The starting design was a 63-residue minibinder against immunity protein 26 of a polymorphic toxin system from Gammaproteobacteria (the target sequence may be just one domain). It laid its second strand alongside a target strand, with loops reaching out on either side.

Target: MTKKKIDINIGDVFVIPLENGDCYSVGVVVEITPEALNSVLCGFYDVKLNSTNEYSYETIGNLISIQFVTPDLLKNGQWMIVGHSTPLNPNDFFDFDGIKKKRYIGVEIEGSAIIRKFLSAYHGLHHWNCYYKDDYFDGLLLNPRNKPSNIYLIEK

Starting binder: MRRRVREFVIPRSTAELSPEELDELVREFSDADLSDARFSLEPPEDGDPTKVVLRVETDEDER

Here is the predicted structure of the unmutated complex.
């Protein structure tokens, strides 16, 4: 039985199955970063899809987060590639060239399930205050104005 | 929720660890796996440019 290989390319658009719902969020590959623990720099959008075939490159929503992510869910196909878009320039959002010159010293790489939980919480499908500090997910937002008004919290 | 942190001094040339190797590192000190961990690369204390500190952070339920 031949092992399936999944190629990951800059500009690839993928869907992320969210926790506690039959719905998906959308991400895009921004950069391939082998020197940062084989991570992938991904952008994540605020659209919520009810199926994998609802994706439209013309209506993808607003970018809410850009993170270096572990490649495991992309490489195993759980984050399913559904299309391709014009590549984003990471320097439009942070000093990526500077980070690259420092060989990614100081970069934080997020486990892919952490990002899935963040996106699920963004859409109200998981509580926002799920880590050791209550504002952990606030730090993942590209802009504080991206924080949705309908998040929920649990009493701890 | 208990935060665990561990640091490894590794050669800079090996910062391209496979997902399997990273998963093994995380599992050595926690019940978490690769997808539930956070990583960073930090400067070494002695400033040696051939080395880097791999910082691994996980969250675990208490008890």
């Amino acid at each position: 039985m031949t092992k399936k290989k999944i190629d990951i390319n800059i500009g690839d658009v993928f869907v992320i199955p969210l926790e506690n719902g039959d719905c998906y969020s959308v991400g895009v590959v921004v950069e391939i970063t082998p020197e940062a623990l084989n991570s992938v720099l991904c952008g994540f959008y605020d659209v919520k899809l009810n199926s994998t075939n609802e994706y439209s490159y013309e209506t993808i929503g607003n970018l809410i987060s850009i993170q270096f992510v572990t490649p495991d869910l992309l490489k195993n196909g759980q984050w399913m590639i559904v299309g391709h878009s014009t590549p984003l320039n990471p320097n439009d959002f942070f000093d990526f060239d500077g980070i690259k010159k420092k060989r990614y010293i100081g970069v934080e790489i997020e486990g892919s399930a952490i990002i899935r939980k963040f996106l699920s919480a963004y859409h109200g499908l998981h509580h926002w205050n799920c880590y050791y500090k209550d504002d952990y997910f606030d730090g993942l937002l590209l802009n504080p104005r991206n924080k949705p008004s309908n998040i929920y919290l649990i009493e701890k | 929720m208990r935060r665990r942190v561990r640091e490894f001094v590794i050669p800079r040339s090996t910062a391209e660890l496979s997902p399997e190797e990273l998963d093994e590192l995380v599992r050595e000190f926690s019940d978490a796996d690769l997808s539930d961990a956070r990583f960073s690369l930090e400067p070494p204390e002695d400033g040696d440019p051939t080395k880097v500190v791999l910082r691994v952070e996980t969250d675990e339920d208490e008890r």

Binder residues Ser35, Ala37, Phe39 and Leu41 made backbone hydrogen bonds along the target stretch from Gly106 to Ile114. The binder's Leu22, Phe39, Leu41 and Leu54 gathered around target Leu37, while its Arg3, Arg38 and Asp59 met a patch formed by target Tyr131, Tyr132 and Tyr136. All structures and binding outcomes here were computed, and none was measured. Each mutant of the binder was compared with the working design, meaning the best one up to that point.

L34N replaced a loop leucine that rested against target Thr70 and Asp72. Predicted binding was unchanged, so the starting design stayed. The asparagine made no lasting target contact, suggesting that the leucine's contacts were worth little.

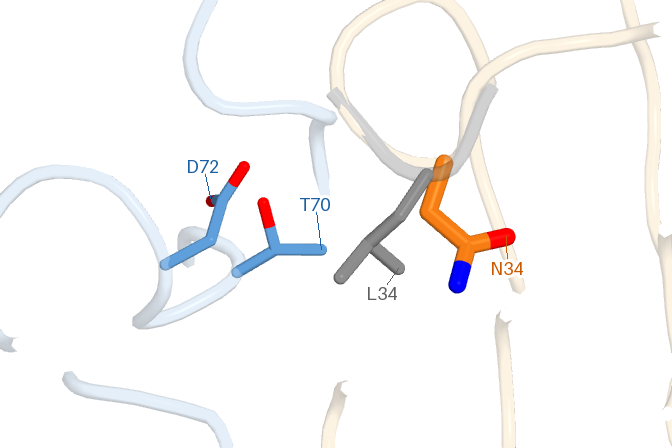
L34N beside target Thr70 and Asp72, with the old side chain in gray, the new one in orange and target residues in blue. Here and below, any dashes link polar atoms that lie close in one sampled model; some don't hold up in repeat predictions, and the text doesn't count them.

E16K reversed the charge of a loop residue that touched target Pro34 and had a backbone hydrogen bond to Asn38. It made no real difference to predicted binding and was dropped. The lysine leaned on target Glu35 and kept the backbone bond, which does not need a particular side chain.

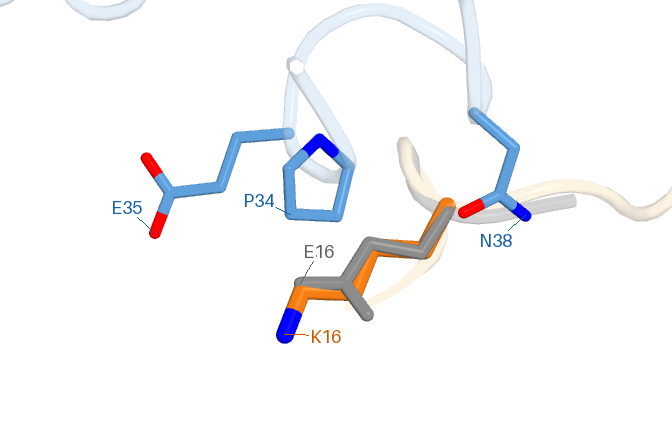
E16K with target Pro34, Glu35 and Asn38.

In the third strand, E57M changed a glutamate that only grazed target Tyr132. Predicted binding held level, and the mutation was not kept. Methionine can pack well against aromatic rings, but this one found no steady partner.

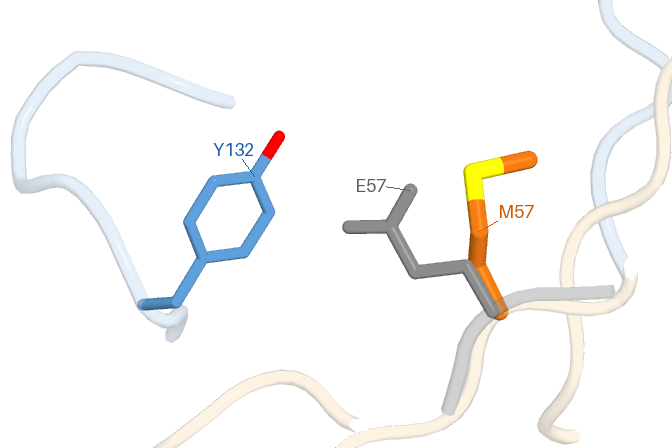
E57M near target Tyr132.

D33P altered a loop aspartate with no consistent target contact. The mutant was a better predicted binder and became the working design. Proline did not engage the target either, though binder Met1 now touched target Cys130 and binder Glu16 touched target Glu35. The contacts offer no clear explanation, but proline may have stiffened the loop leading into the binding strand.

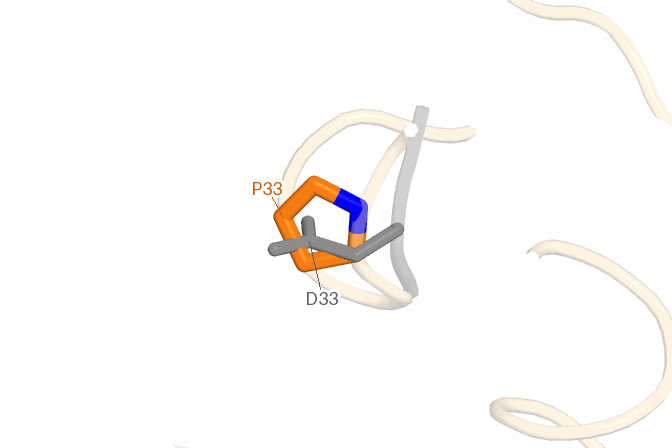
D33P, with no target residue close enough to be drawn.

S35H+A37W enlarged two loop residues. Binder Ser35 bonded through its backbone to target Ser112 and Ala113, and binder Ala37 did so to target Gly111. Predicted binding was reduced, and the pair was discarded. Those bonds survived, and the histidine added contacts with target Asp72 and Leu73, while the tryptophan added none. The bulk may have strained a close-fitting loop, although neither mutation was tested alone.

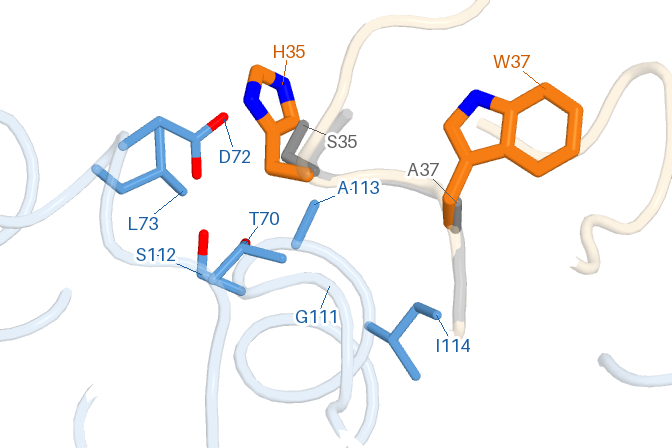
S35H+A37W among target Thr70, Asp72, Leu73 and Gly111 through Ile114.

R12L removed a loop arginine that lay against target Ile105 and the similarly charged Arg103. The result was an equivalent predicted binder, so the arginine stayed. Leucine only brushed target Leu37, and binder Ala15 lost its backbone bond to that residue. Any relief from repulsion may have been offset by lost contacts.

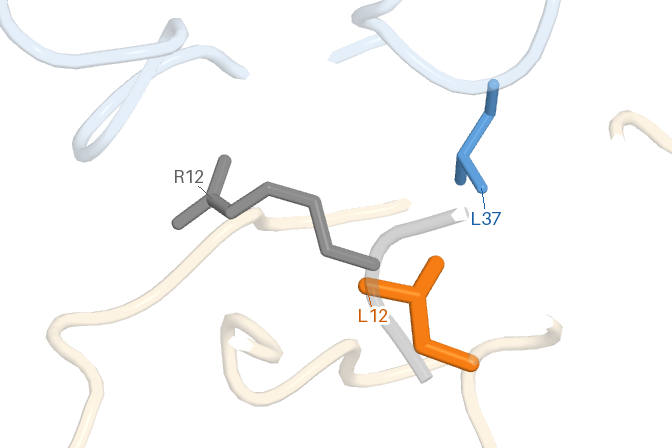
R12L near target Leu37, with the old binder laid onto the new pose.

R3F changed a first-strand arginine that leaned on target Tyr132. With predicted binding unchanged, it was set aside. Phenylalanine met the same tyrosine, apparently doing no more than the arginine had.

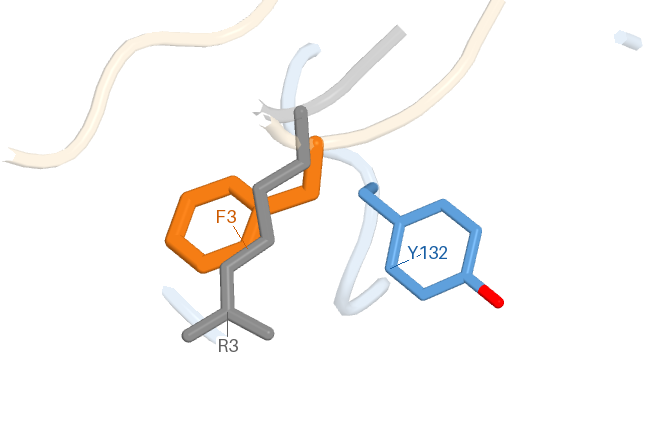
R3F beside target Tyr132.

L34D put an acid in place of the leucine touching target Thr70 and Asp72. This was predicted to diminish binding and was rejected. The new carboxylate sat near that of target Asp72. Since the similarly sized but neutral asparagine had been tolerated, charge repulsion is a likelier cause than loss of the leucine.

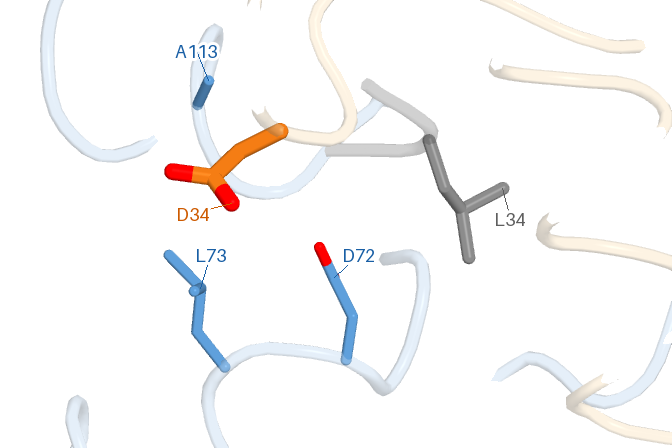
L34D with target Asp72, Leu73 and Ala113, the old binder overlaid on the new pose.

A15W+E16K changed loop neighbors. Binder Ala15 had a backbone bond to target Leu37, and binder Glu16 contacted target Pro34, Glu35 and Asn38. The mutant was a poorer predicted binder and went no further. Tryptophan reached target Arg103 and Ile105 and bonded to the Glu35 backbone, but the loop's bonds to Leu37 and Asn38 disappeared. E16K alone had been harmless in the starting design, so suspicion falls on the tryptophan or the combination.

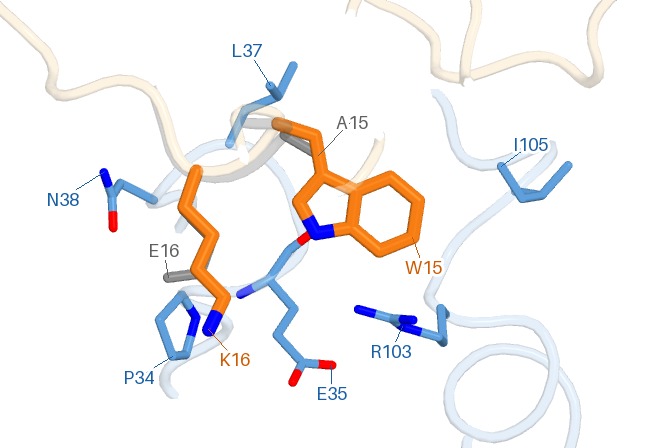
A15W+E16K with target Pro34, Glu35, Leu37, Asn38, Arg103 and Ile105.

L17F swapped a loop leucine whose contact was a backbone hydrogen bond to target Asn38. Predicted binding stayed about the same, and leucine was retained. Phenylalanine preserved the bond, so another large hydrophobic residue seemed able to do the job.

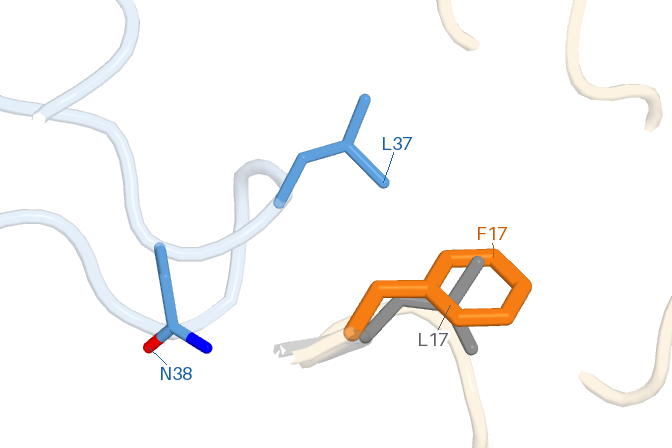
L17F near target Leu37 and Asn38.

In the second strand, L41S shrank a leucine that pressed against target Leu37 and paired with the Gly106 backbone. Predicted binding was reduced, and the mutation was abandoned. Serine kept the backbone bond, but both it and binder Phe39 were now out of contact with target Leu37. Strand pairing probably needed the support of the hydrophobic cluster.

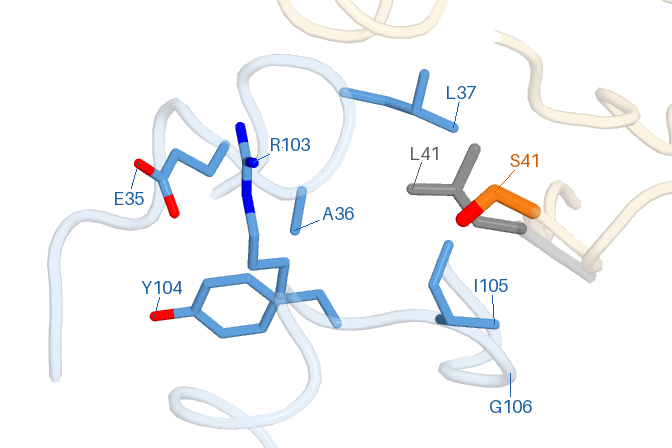
L41S with target Glu35 through Leu37 and Arg103 through Gly106.

L17N put a polar side chain on the residue whose backbone bonded to target Asn38. It gave a poorer predicted binder and was not adopted. Asparagine had no stable target contact, and binder Glu16 lost its hold on target Pro34 and Asn38. Given that phenylalanine was tolerated, a hydrophobic side chain here probably holds the loop in position.

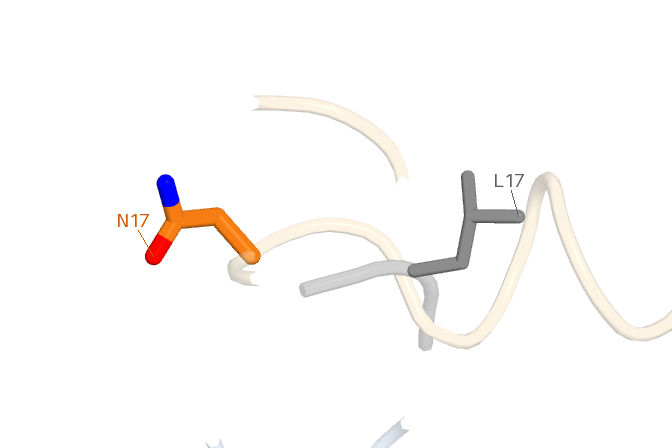
L17N with the old binder laid onto the new pose and no target residue near enough to draw.

L34A+E62A trimmed the leucine on target Thr70 and Asp72, along with a tail glutamate that had no regular target partner. Predicted binding was unaffected, and neither was kept. Binder Ala34 just skimmed target Gly111, while binder Ala62 met target Tyr131. Once more the leucine looked dispensable.

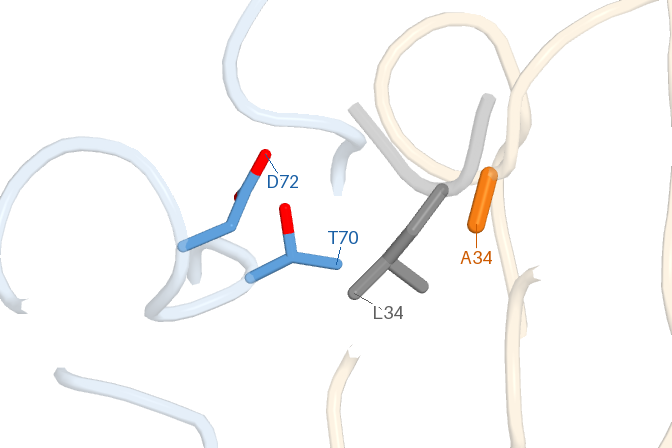
L34A beside target Thr70 and Asp72.

A15L enlarged the alanine whose backbone bonded to target Leu37. It was predicted to boost binding and joined D33P in the working design. The leucine lost that bond and only lightly touched target Glu35, Leu37 and Asn38. However, binder Leu41 gained contact with target Tyr104 and a backbone bond to Val107, so the benefit may have come indirectly, through a better-seated strand.

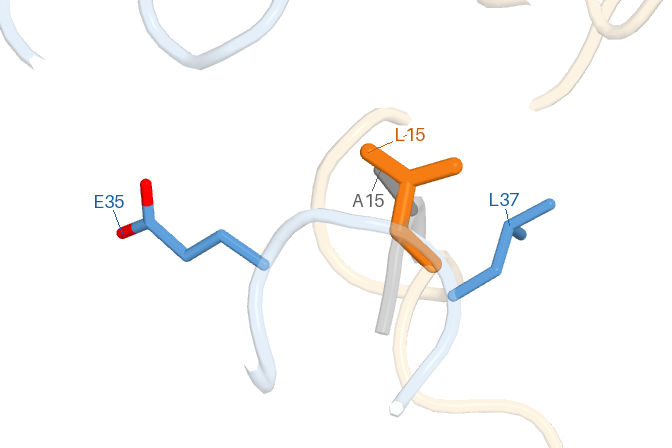
A15L near target Glu35 and Leu37.

F39V+E57W changed two strand residues. Binder Phe39 lay against target Leu37, Thr70 and Ile109, and binder Glu57 by now had both packing and a backbone bond with target Tyr132. Predicted binding was sharply reduced, and the pair was discarded. Valine kept its backbone bond and its contact with target Leu37 but no longer packed against Thr70 or Ile109, while tryptophan gave up target Tyr132 and merely grazed Tyr131. Losing the central ring is a plausible cause, though the two effects cannot be separated.

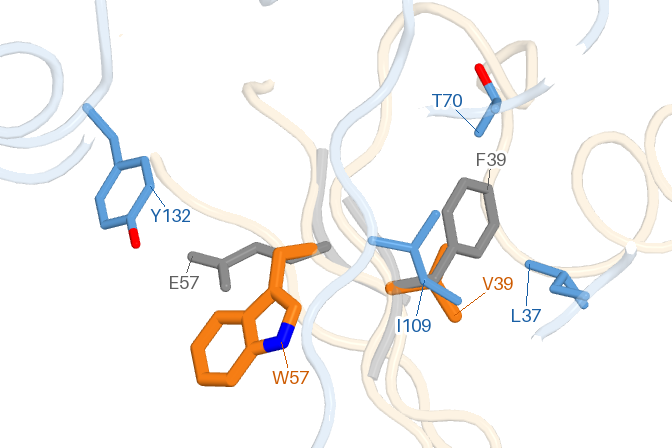
F39V+E57W with target Leu37, Thr70, Ile109 and Tyr132.

R3I+T58V replaced residues in the first and third strands, each in only marginal contact with target Tyr132. Predicted binding improved, and both entered the working design. Isoleucine settled against the tyrosine, while valine stayed peripheral. Both suit strands, so better packing or a steadier sheet could be responsible, but neither can be credited alone. Phenylalanine at binder position 3 had touched the same tyrosine without benefit.

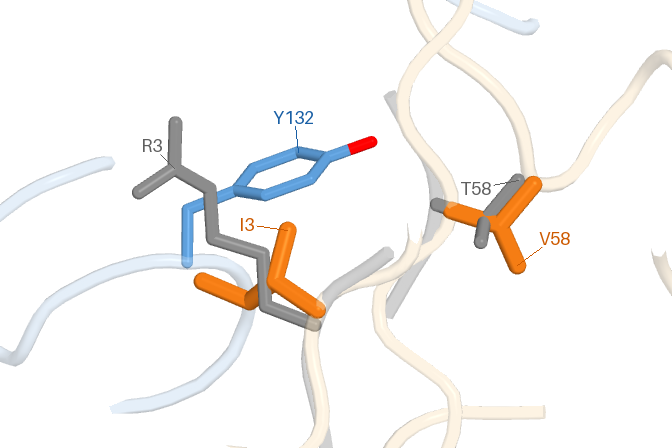
R3I+T58V beside target Tyr132.

E28R+L34A combined a charge reversal at a helix position lacking steady target contact with removal of the leucine on target Thr70 and Asp72. The mutant was neither a better nor a poorer predicted binder and was passed over. Arginine stayed off the target and alanine scarcely reached target Gly111, consistent with minor roles for both positions.

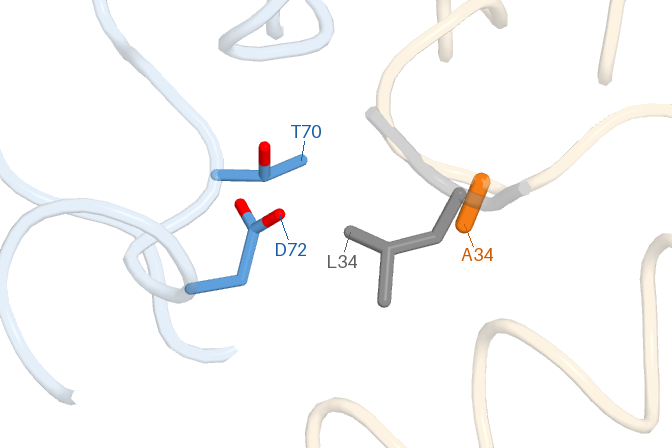
L34A with target Thr70 and Asp72.

E16R+L34A paired that same leucine truncation with a change to the glutamate on target Pro34 and Asn38. Predicted binding was unchanged, as was the working design. Arginine still touched target Pro34 but lost the Asn38 bond, and alanine again skimmed target Gly111. A positive charge at binder position 16 seemed to offer nothing, despite target Glu35 nearby.

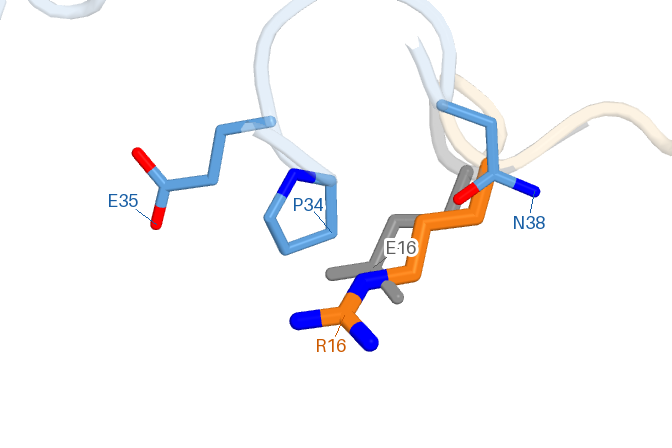
E16R with target Pro34, Glu35 and Asn38.

E62A shortened the tail glutamate, which now rested on target Cys130 and Tyr131. Predicted binding held steady, and the glutamate stayed. Alanine kept only the tyrosine contact, suggesting that the cysteine contact mattered little.

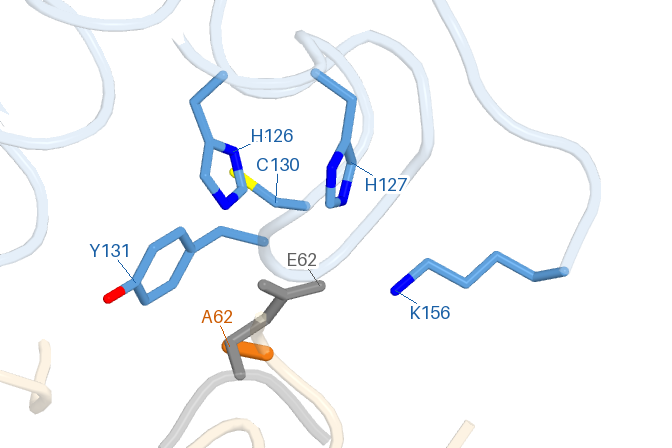
E62A with target His126, His127, Cys130, Tyr131 and Lys156.

The best design overall carried R3I+A15L+D33P+T58V. It was a far better predicted binder than the start, with a confidently modelled interface.

Final binder: MRIRVREFVIPRSTLELSPEELDELVREFSDAPLSDARFSLEPPEDGDPTKVVLRVEVDEDER

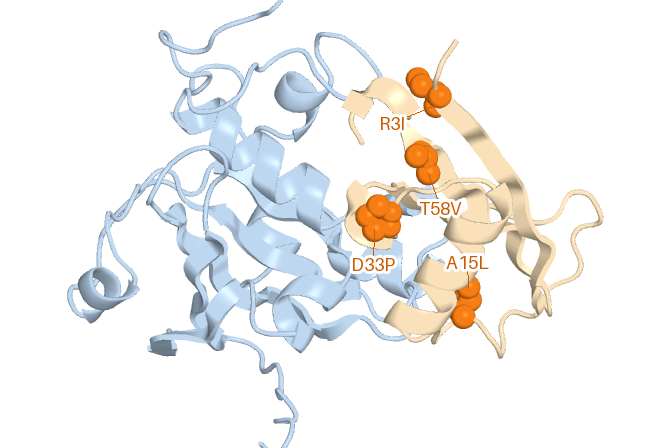
The whole final complex, with the target in pale blue, the binder in pale orange and the side chains that differ from the start as orange spheres.

For this target, the predictions favor a binder that pairs its backbone with target Gly106 through Ile114 and surrounds target Leu37 with large hydrophobic side chains. Binder Leu41 has the clearest support in that role, with Phe39 probably important too, while Leu22 and Leu54 were never varied. Around that core, they favor a hydrophobic residue at binder position 17, leucine at 15, proline at 33, and isoleucine at 3 together with valine at 58 near target Tyr132.

Binder positions 12, 16, 28, 34 and 62 tolerated substitutions, except for an acid at 34 beside target Asp72. The predictions also disfavor small polar residues at binder positions 17 and 41. With less certainty, because these came in pairs, they argue against bulk at 35 and 37, tryptophan at 15 or 57, and a smaller side chain at 39.